# Side-chain substitutions in a minibinder against a HicB antitoxin

The target is a type II toxin-antitoxin system HicB family antitoxin.

Target sequence: MLVKITAIIQKEEDWYVAKCIENNVASQGKTIEDAISNLTEAVQLYYEDDDAIIENHQTLITTLEVAI

Starting binder sequence: PSAAERGEALVRRLAAEHVPDYALRVYAKEHGDKVFVFVDILDPENPFTMVFALGEDESLWREEARALMGILRRELARR

Folding the sequences together gives this model.
């Protein structure tokens, strides 16, 4: 079964850290590609031992400019 | 100790140093060449799990776990 997840990727020092916002699983890599690959595997393992109850909430992402 | 046991011990130690006020359950699984360490936050009002992926090169595990610990601290602070 294929499931869509939403990943946020941030650079932390010398690492890219990827986090799935739907379940808070995170992983890291030296490249963005590695961080995504590791996150994908971590999410697969996260659901391996549980009944996979994944809510299909609409997730929208945008950016805003704010004067501060 | 197995790679899973070593990874679990590392993450448990770092969590005690960085998020000492939380009750946690920590366990690990090996998969492929990696160790995945599951950190369950045992807060009945706000439970969640963060999974730490530790790569093939064990010499980098502390740096990898520390990067993910930053994310864990921020997530806990938002709750």
């Amino acid at each position: 079964m294929l499931v869509k997840i939403t990943a946020i990727i941030q650079k932390e020092e010398d690492w890219y850290v990827a986090k799935c916002i739907e379940n808070n699983v995170a992983s890291q890599g030296k490249t963005i590609e590695d961080a995504i690959s590791n996150l994908t595997e971590a999410v697969q393992l996260y659901y391996e031992d549980d009944d996979a109850i994944i809510e299909n909430h609409q997730t929208l992402i945008t950016t805003l400019e704010v004067a501060i | 100790p197995s790679a899973a046991e070593r990874g679990e011990a590392l993450v448990r130690r770092l969590a005690a140093e960085h998020v000492p006020d939380y009750a946690l359950r920590v366990y690990a699984k090996e998969h492929g060449d990696k160790v995945f360490v599951f950190v369950d936050i045992l807060d009945p009002e706000n439970p969640f799990t963060m999974v730490f992926a530790l790569g093939e090169d064990e010499s980098l595990w502390r740096e990898e776990a520390r990067a993910l610990m930053g994310i864990l601290r921020r997530e806990l602070a938002r709750r």

All structures and outcomes here are computed predictions, untested by experiment.

## 1. H31R

His31, on the binder's first strand, hydrogen-bonds to target Glu41 and rests against it and Leu45. H31R is predicted to be neutral. Arginine keeps the Leu45 contact and leaves Glu41 for a salt bridge with target Glu48, apparently an even trade. The starting design remains the parent.

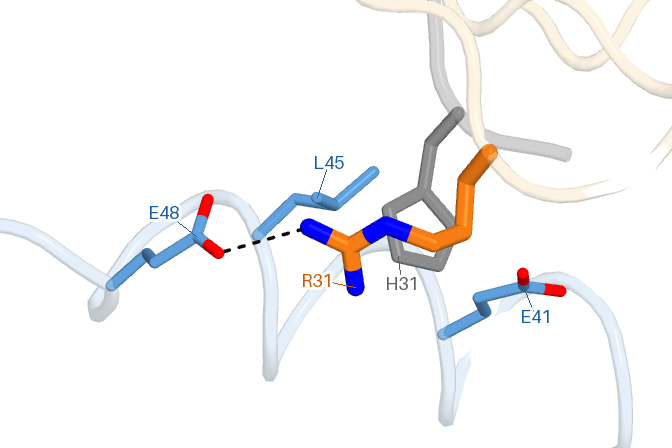
H31R, with the old side chain in gray, the new one in orange, and target Glu41, Leu45 and Glu48 in blue. Dashes in these pictures mark polar contacts in a single prediction; some don't hold up in repeat predictions, and the text doesn't count them.

## 2. E75D

Glu75, on the binder's second helix, only grazes target Lys19. Shortening it to aspartate leaves the prediction essentially unchanged. Asp75 forms a salt bridge with that lysine, but the cost of shedding water may offset the attraction. The parent stays.

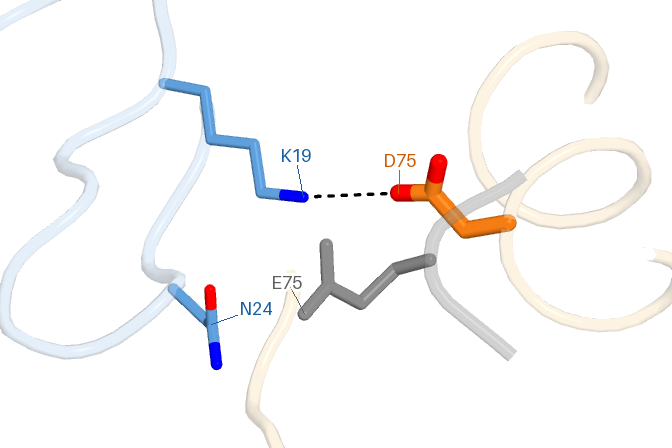
E75D with target Lys19 and Asn24.

## 3. K29H and L60D

Binder Lys29, on the first strand, forms salt bridges with target Glu48 and Asp49, while Leu60, on the second helix, has no lasting target contact. The double variant comes out level in the prediction and is not kept.

His29 lies against target Leu45, binder Asp60 remains uninvolved, and binder His31 loses its hydrogen bond to target Glu41. New packing may compensate for the lost polar contacts.

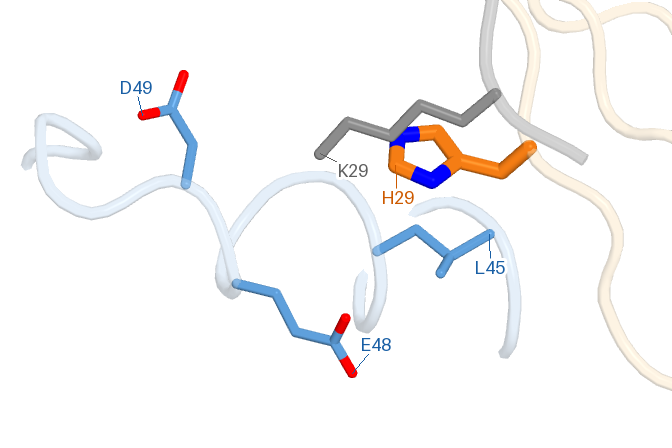
K29H with target Leu45, Glu48 and Asp49.

## 4. H31L

Leucine now replaces binder His31, the neighbor of target Glu41 and Leu45. The predicted effect is neutral, so histidine stays. Leu31 touches Glu41 without hydrogen bonding, and binder Lys29 loses its bridge to target Glu48. Since histidine, arginine and leucine fare alike, this position seems tolerant.

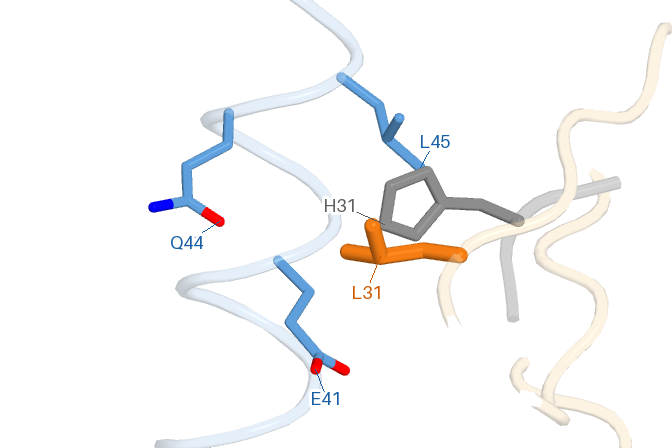
H31L with target Glu41, Gln44 and Leu45.

## 5. F48A

Phe48, on the binder's third strand, leans on target Asn24. With alanine in its place, the variant is predicted to bind better and becomes the parent.

Ala48 hardly reaches Asn24, but the backbone of binder Pro47 now hydrogen-bonds to that residue. The bulky ring was probably a poor partner for a polar amide, and removing it may let the backbone approach.

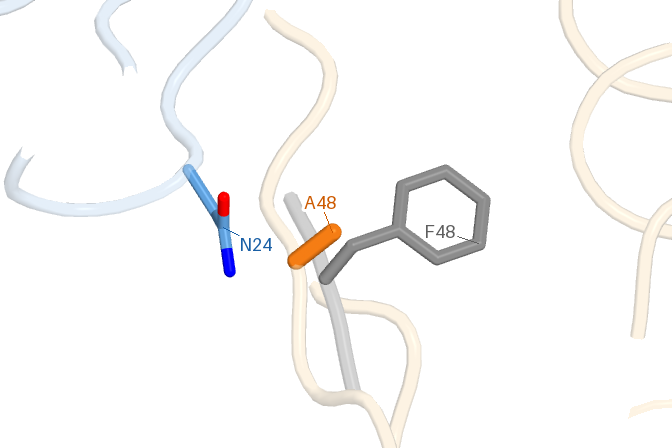
F48A with target Asn24, the old binder overlaid on the new pose.

## 6. L68T

Leu68, on the binder's second helix, sits against target Trp15 and Gln28. L68T is predicted to be deleterious and is dropped.

Thr68 hydrogen-bonds to Gln28, as does the backbone of binder Ala53. Target Trp15 gains binder Glu64 as a neighbor but loses positions 68 and 71, and binder Arg78 loses its salt bridge to target Glu12. The new contacts apparently cannot replace hydrophobic cover of the tryptophan.

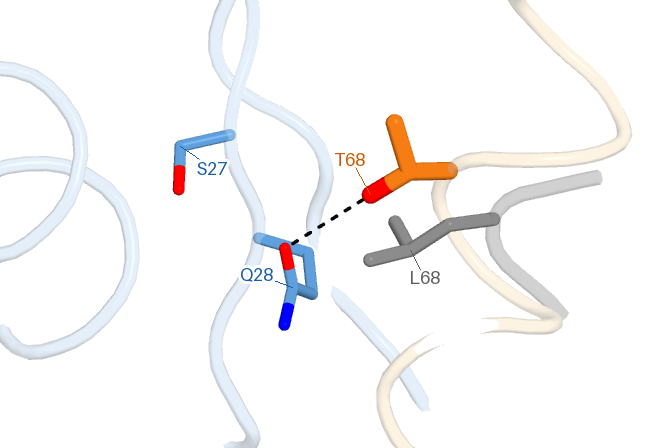
L68T with target Ser27 and Gln28, the old binder overlaid on the new pose.

## 7. E30P

Proline replaces Glu30, a residue of the binder's first strand with no consistent target contact. This variant comes out behind in the prediction, and the parent stands.

Pro30 is equally uninvolved. The binder's Ala53 backbone gains a hydrogen bond to target Gln28, while its Arg78 loses the bridge to target Glu12. Proline can distort a strand, but the contacts offer no clear explanation.

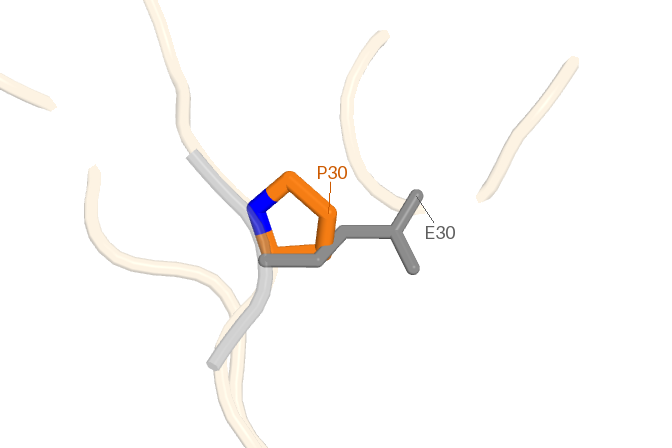
E30P, with no target residue near enough to be drawn.

## 8. F36I

Phe36, on the binder's second strand, covers Asn38, Glu41 and Leu45 of the target helix. F36I is predicted to be strongly deleterious and is discarded. No reliable bound pose emerges, so the new contacts are unknown. Plausibly, the smaller, branched isoleucine cannot span successive helical turns as the ring does.

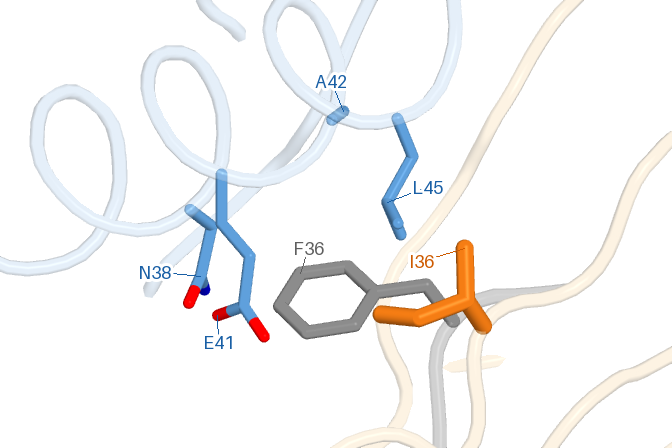
F36I with target Asn38, Glu41, Ala42 and Leu45.

## 9. V51I and I71K

Binder Val51, on the third strand, touches target Ala42 and hydrogen-bonds through its backbone to target Ala26 and Ser27. Binder Ile71, on the second helix, contacts target Trp15 and Val17. The variant is predicted to bind far worse and is set aside.

Ile51 meets target Val25, Ala42 and Tyr46 but loses the backbone bonds, while Lys71 trades its packing for a hydrogen bond to target Gln10. Despite some added packing elsewhere, binder Lys29 releases target Leu45 and Glu48. Extra bulk may pry the paired strands apart, or charge may suit the hydrophobic patch poorly; the effects cannot be separated.

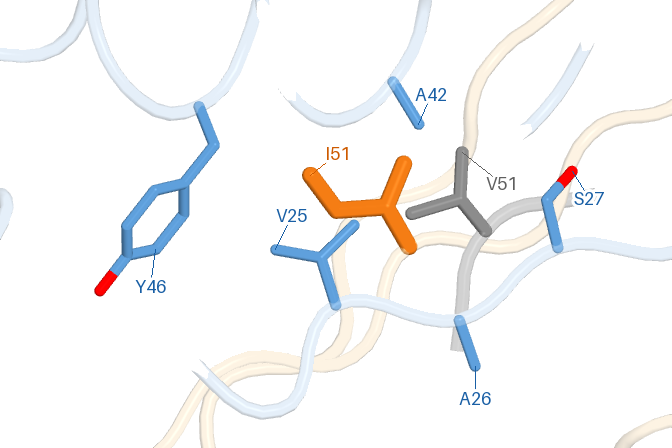
V51I with target Val25, Ala26, Ser27, Ala42 and Tyr46.

## 10. A53N

Ala53, on the binder's third strand, nestles against target Asn38. With asparagine here, the variant falls far behind in the prediction, so alanine stays.

Asn53 keeps that contact and adds a backbone hydrogen bond to target Gln28. However, binder Phe36 loses target Asn38, and binder Lys29 loses its Leu45 packing and Glu48 bridge on the target. The larger side chain may shift the binder's sheet against the target helix.

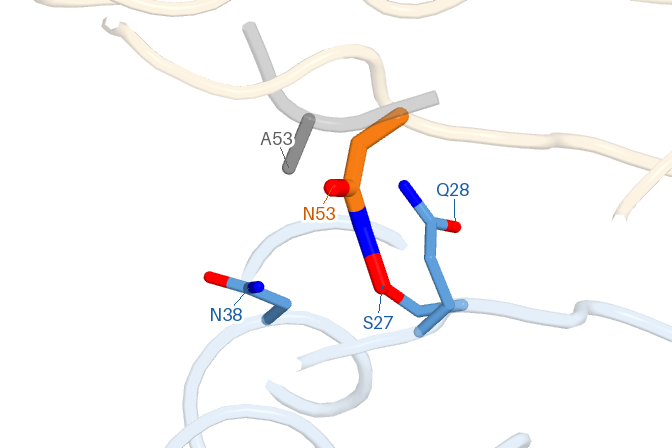
A53N with target Ser27, Gln28 and Asn38.

## 11. E30P and E64D

Binder Glu30 has no stable target partner, and Glu64, on the second helix, merely brushes target Trp15. Together, the substitutions are predicted to be beneficial, and both join F48A in the new parent.

Pro30 still makes no regular contact, whereas Asp64 settles against Trp15 and forms a salt bridge with target Lys30. Because E30P alone is unfavorable, the gain probably comes from E64D, whose shorter side chain seems to place the charge better.

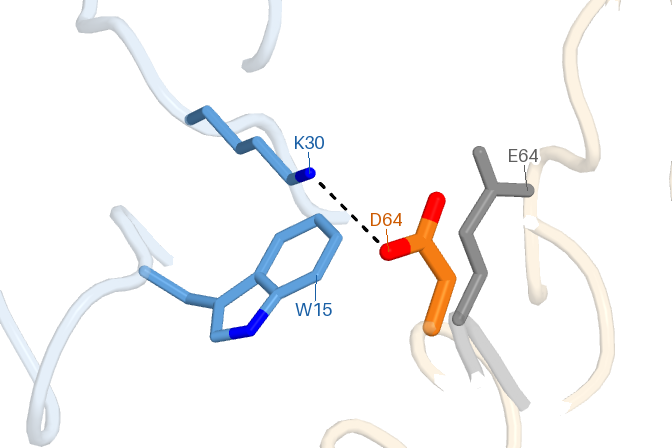
E64D with target Trp15 and Lys30.

## 12. V19M and L68F

Binder Val19 lies in a loop without sustained target contact, while Leu68 adjoins target Trp15 and Gln28. This variant is predicted to bind worse and is not retained.

Met19 stays uninvolved and Phe68 keeps both partners. Binder Met50 gains contact with target Ala26, but the bridge from binder Asp64 to target Lys30 breaks. The larger ring may disturb that pairing, although V19M could contribute.

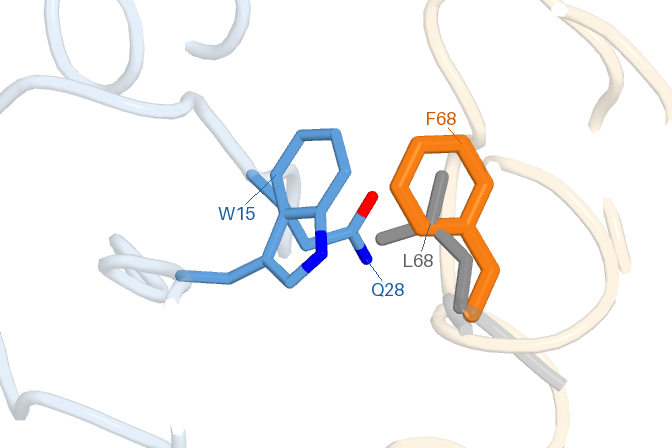
L68F with target Trp15 and Gln28.

## 13. L68F and I71V

Binder Leu68 and Ile71 share target Trp15; the first also touches target Gln28, the second Glu12 and Val17. The prediction puts this variant far behind the parent, which stays.

Phe68 retains only Gln28 and Val71 only Val17. Binder Met50 again gains target Ala26, and binder Asp64 again loses its bridge. Uncovering Trp15 may explain the larger setback, though neither substitution is tested alone.

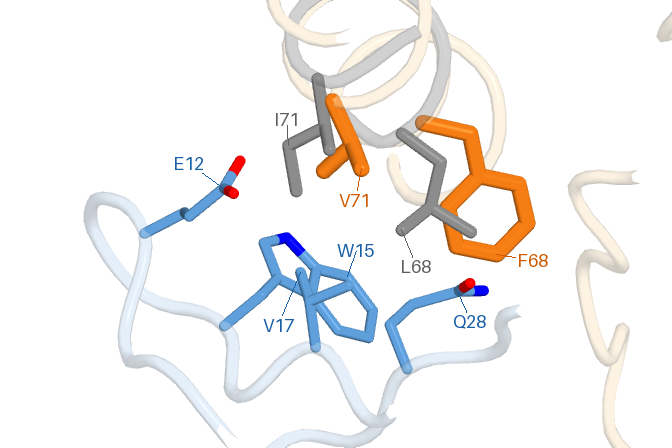
I71V and L68F with target Glu12, Trp15, Val17 and Gln28.

## 14. M50Q and G70D

Binder Met50, on the third strand, skims target Ala26 and Gln28, and Gly70, on the second helix, has no persistent partner. The pair is predicted to be neutral and is not adopted. Gln50 and Asp70 are just as peripheral, which likely explains the tolerance.

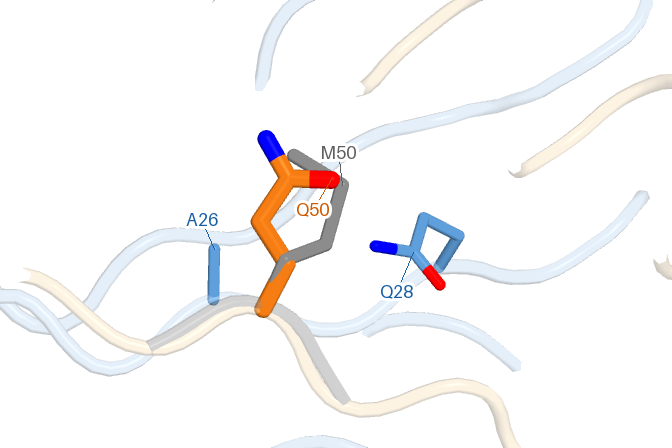
M50Q with target Ala26 and Gln28.

## 15. V26I

Val26, on the binder's first strand, does not consistently touch the target. V26I makes no appreciable difference to predicted binding, and the parent is unchanged. Ile26 finds no target partner either, so its extra carbon presumably has little to offer.

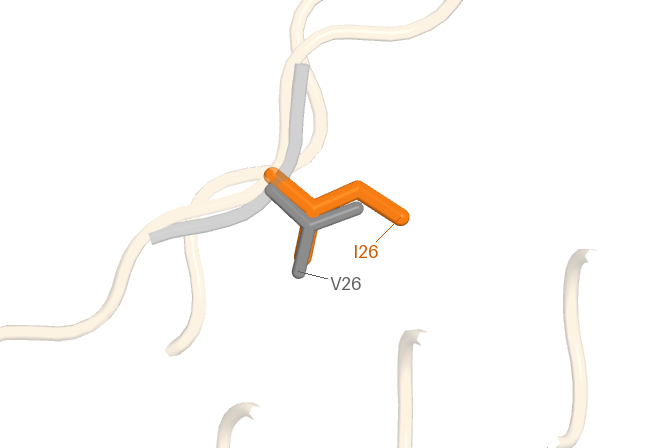
V26I, with no target residue near enough to be drawn.

## 16. K34F and R74M

Binder Lys34, on the second strand, hydrogen-bonds to target Asn38 and pairs with Glu41. Binder Arg74, on the second helix, forms salt bridges with target Glu12 and Glu13. Replacing both is predicted to be strongly deleterious, and neither substitution is kept.

Phe34 scarcely reaches Asn38, and Met74 only grazes Glu12. Losing positive charge opposite these acidic patches is the likely cause, though each position's share is unknown.

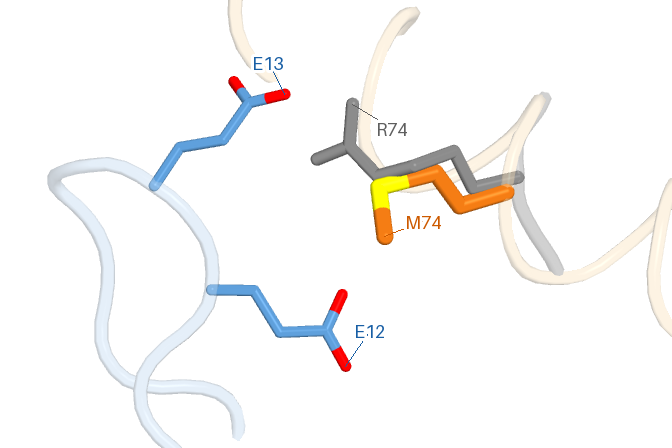
R74M with target Glu12 and Glu13.

## 17. F38W and P47N

Binder Phe38, on the second strand, presses against target Leu45 and Tyr46, while loop residue Pro47 hydrogen-bonds through its backbone to target Asn24. Predicted binding is far worse, and the variant is dropped.

Asn47 preserves the backbone bond and Trp38 adds target Ala42, yet binder Lys29 loses its hold on target Leu45 and Glu48. The larger ring may crowd the helix, or the loop may loosen without proline.

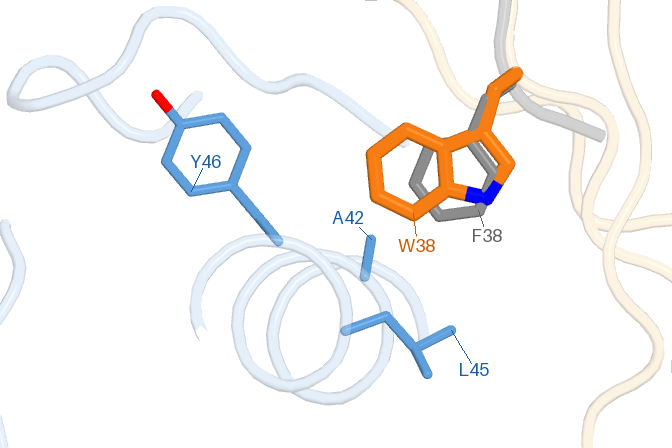
F38W with target Ala42, Leu45 and Tyr46.

## What the target wants from a binder

The best design is variant 11, carrying E30P, F48A and E64D. It is predicted to bind far better than the start, with a confidently modelled interface.

Final sequence: PSAAERGEALVRRLAAEHVPDYALRVYAKPHGDKVFVFVDILDPENPATMVFALGEDESLWREDARALMGILRRELARR

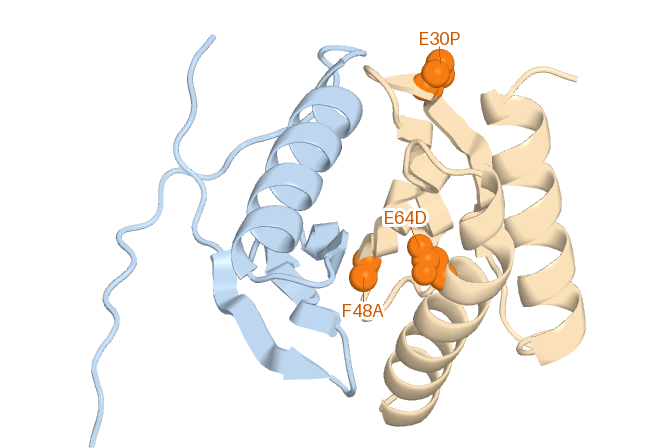
The final complex, with the target in pale blue, the binder in pale orange and side chains that differ from the start as orange spheres.

The predictions favor a binder whose third strand pairs with the target backbone through Thr49 and Val51, helped by the nearby Pro47 backbone. Small side chains suit binder positions 48 and 53. Binder Phe36 and Phe38 cover the target helix, with the clearest case for a ring at 36, while aliphatic Leu68 and Ile71 cover target Trp15.

Around this core, they favor complementary charge: binder Lys29, Lys34, Arg74 and Arg78 face target glutamates, and binder Asp64 faces target Lys30. Binder positions 26, 31, 50, 70 and 75 tolerate the substitutions tried. The predictions argue against added bulk on the contacting strands, polar replacements at 68 and 71, and removing the charges at 34 and 74 together. In these models, a new contact seldom pays when it displaces established ones.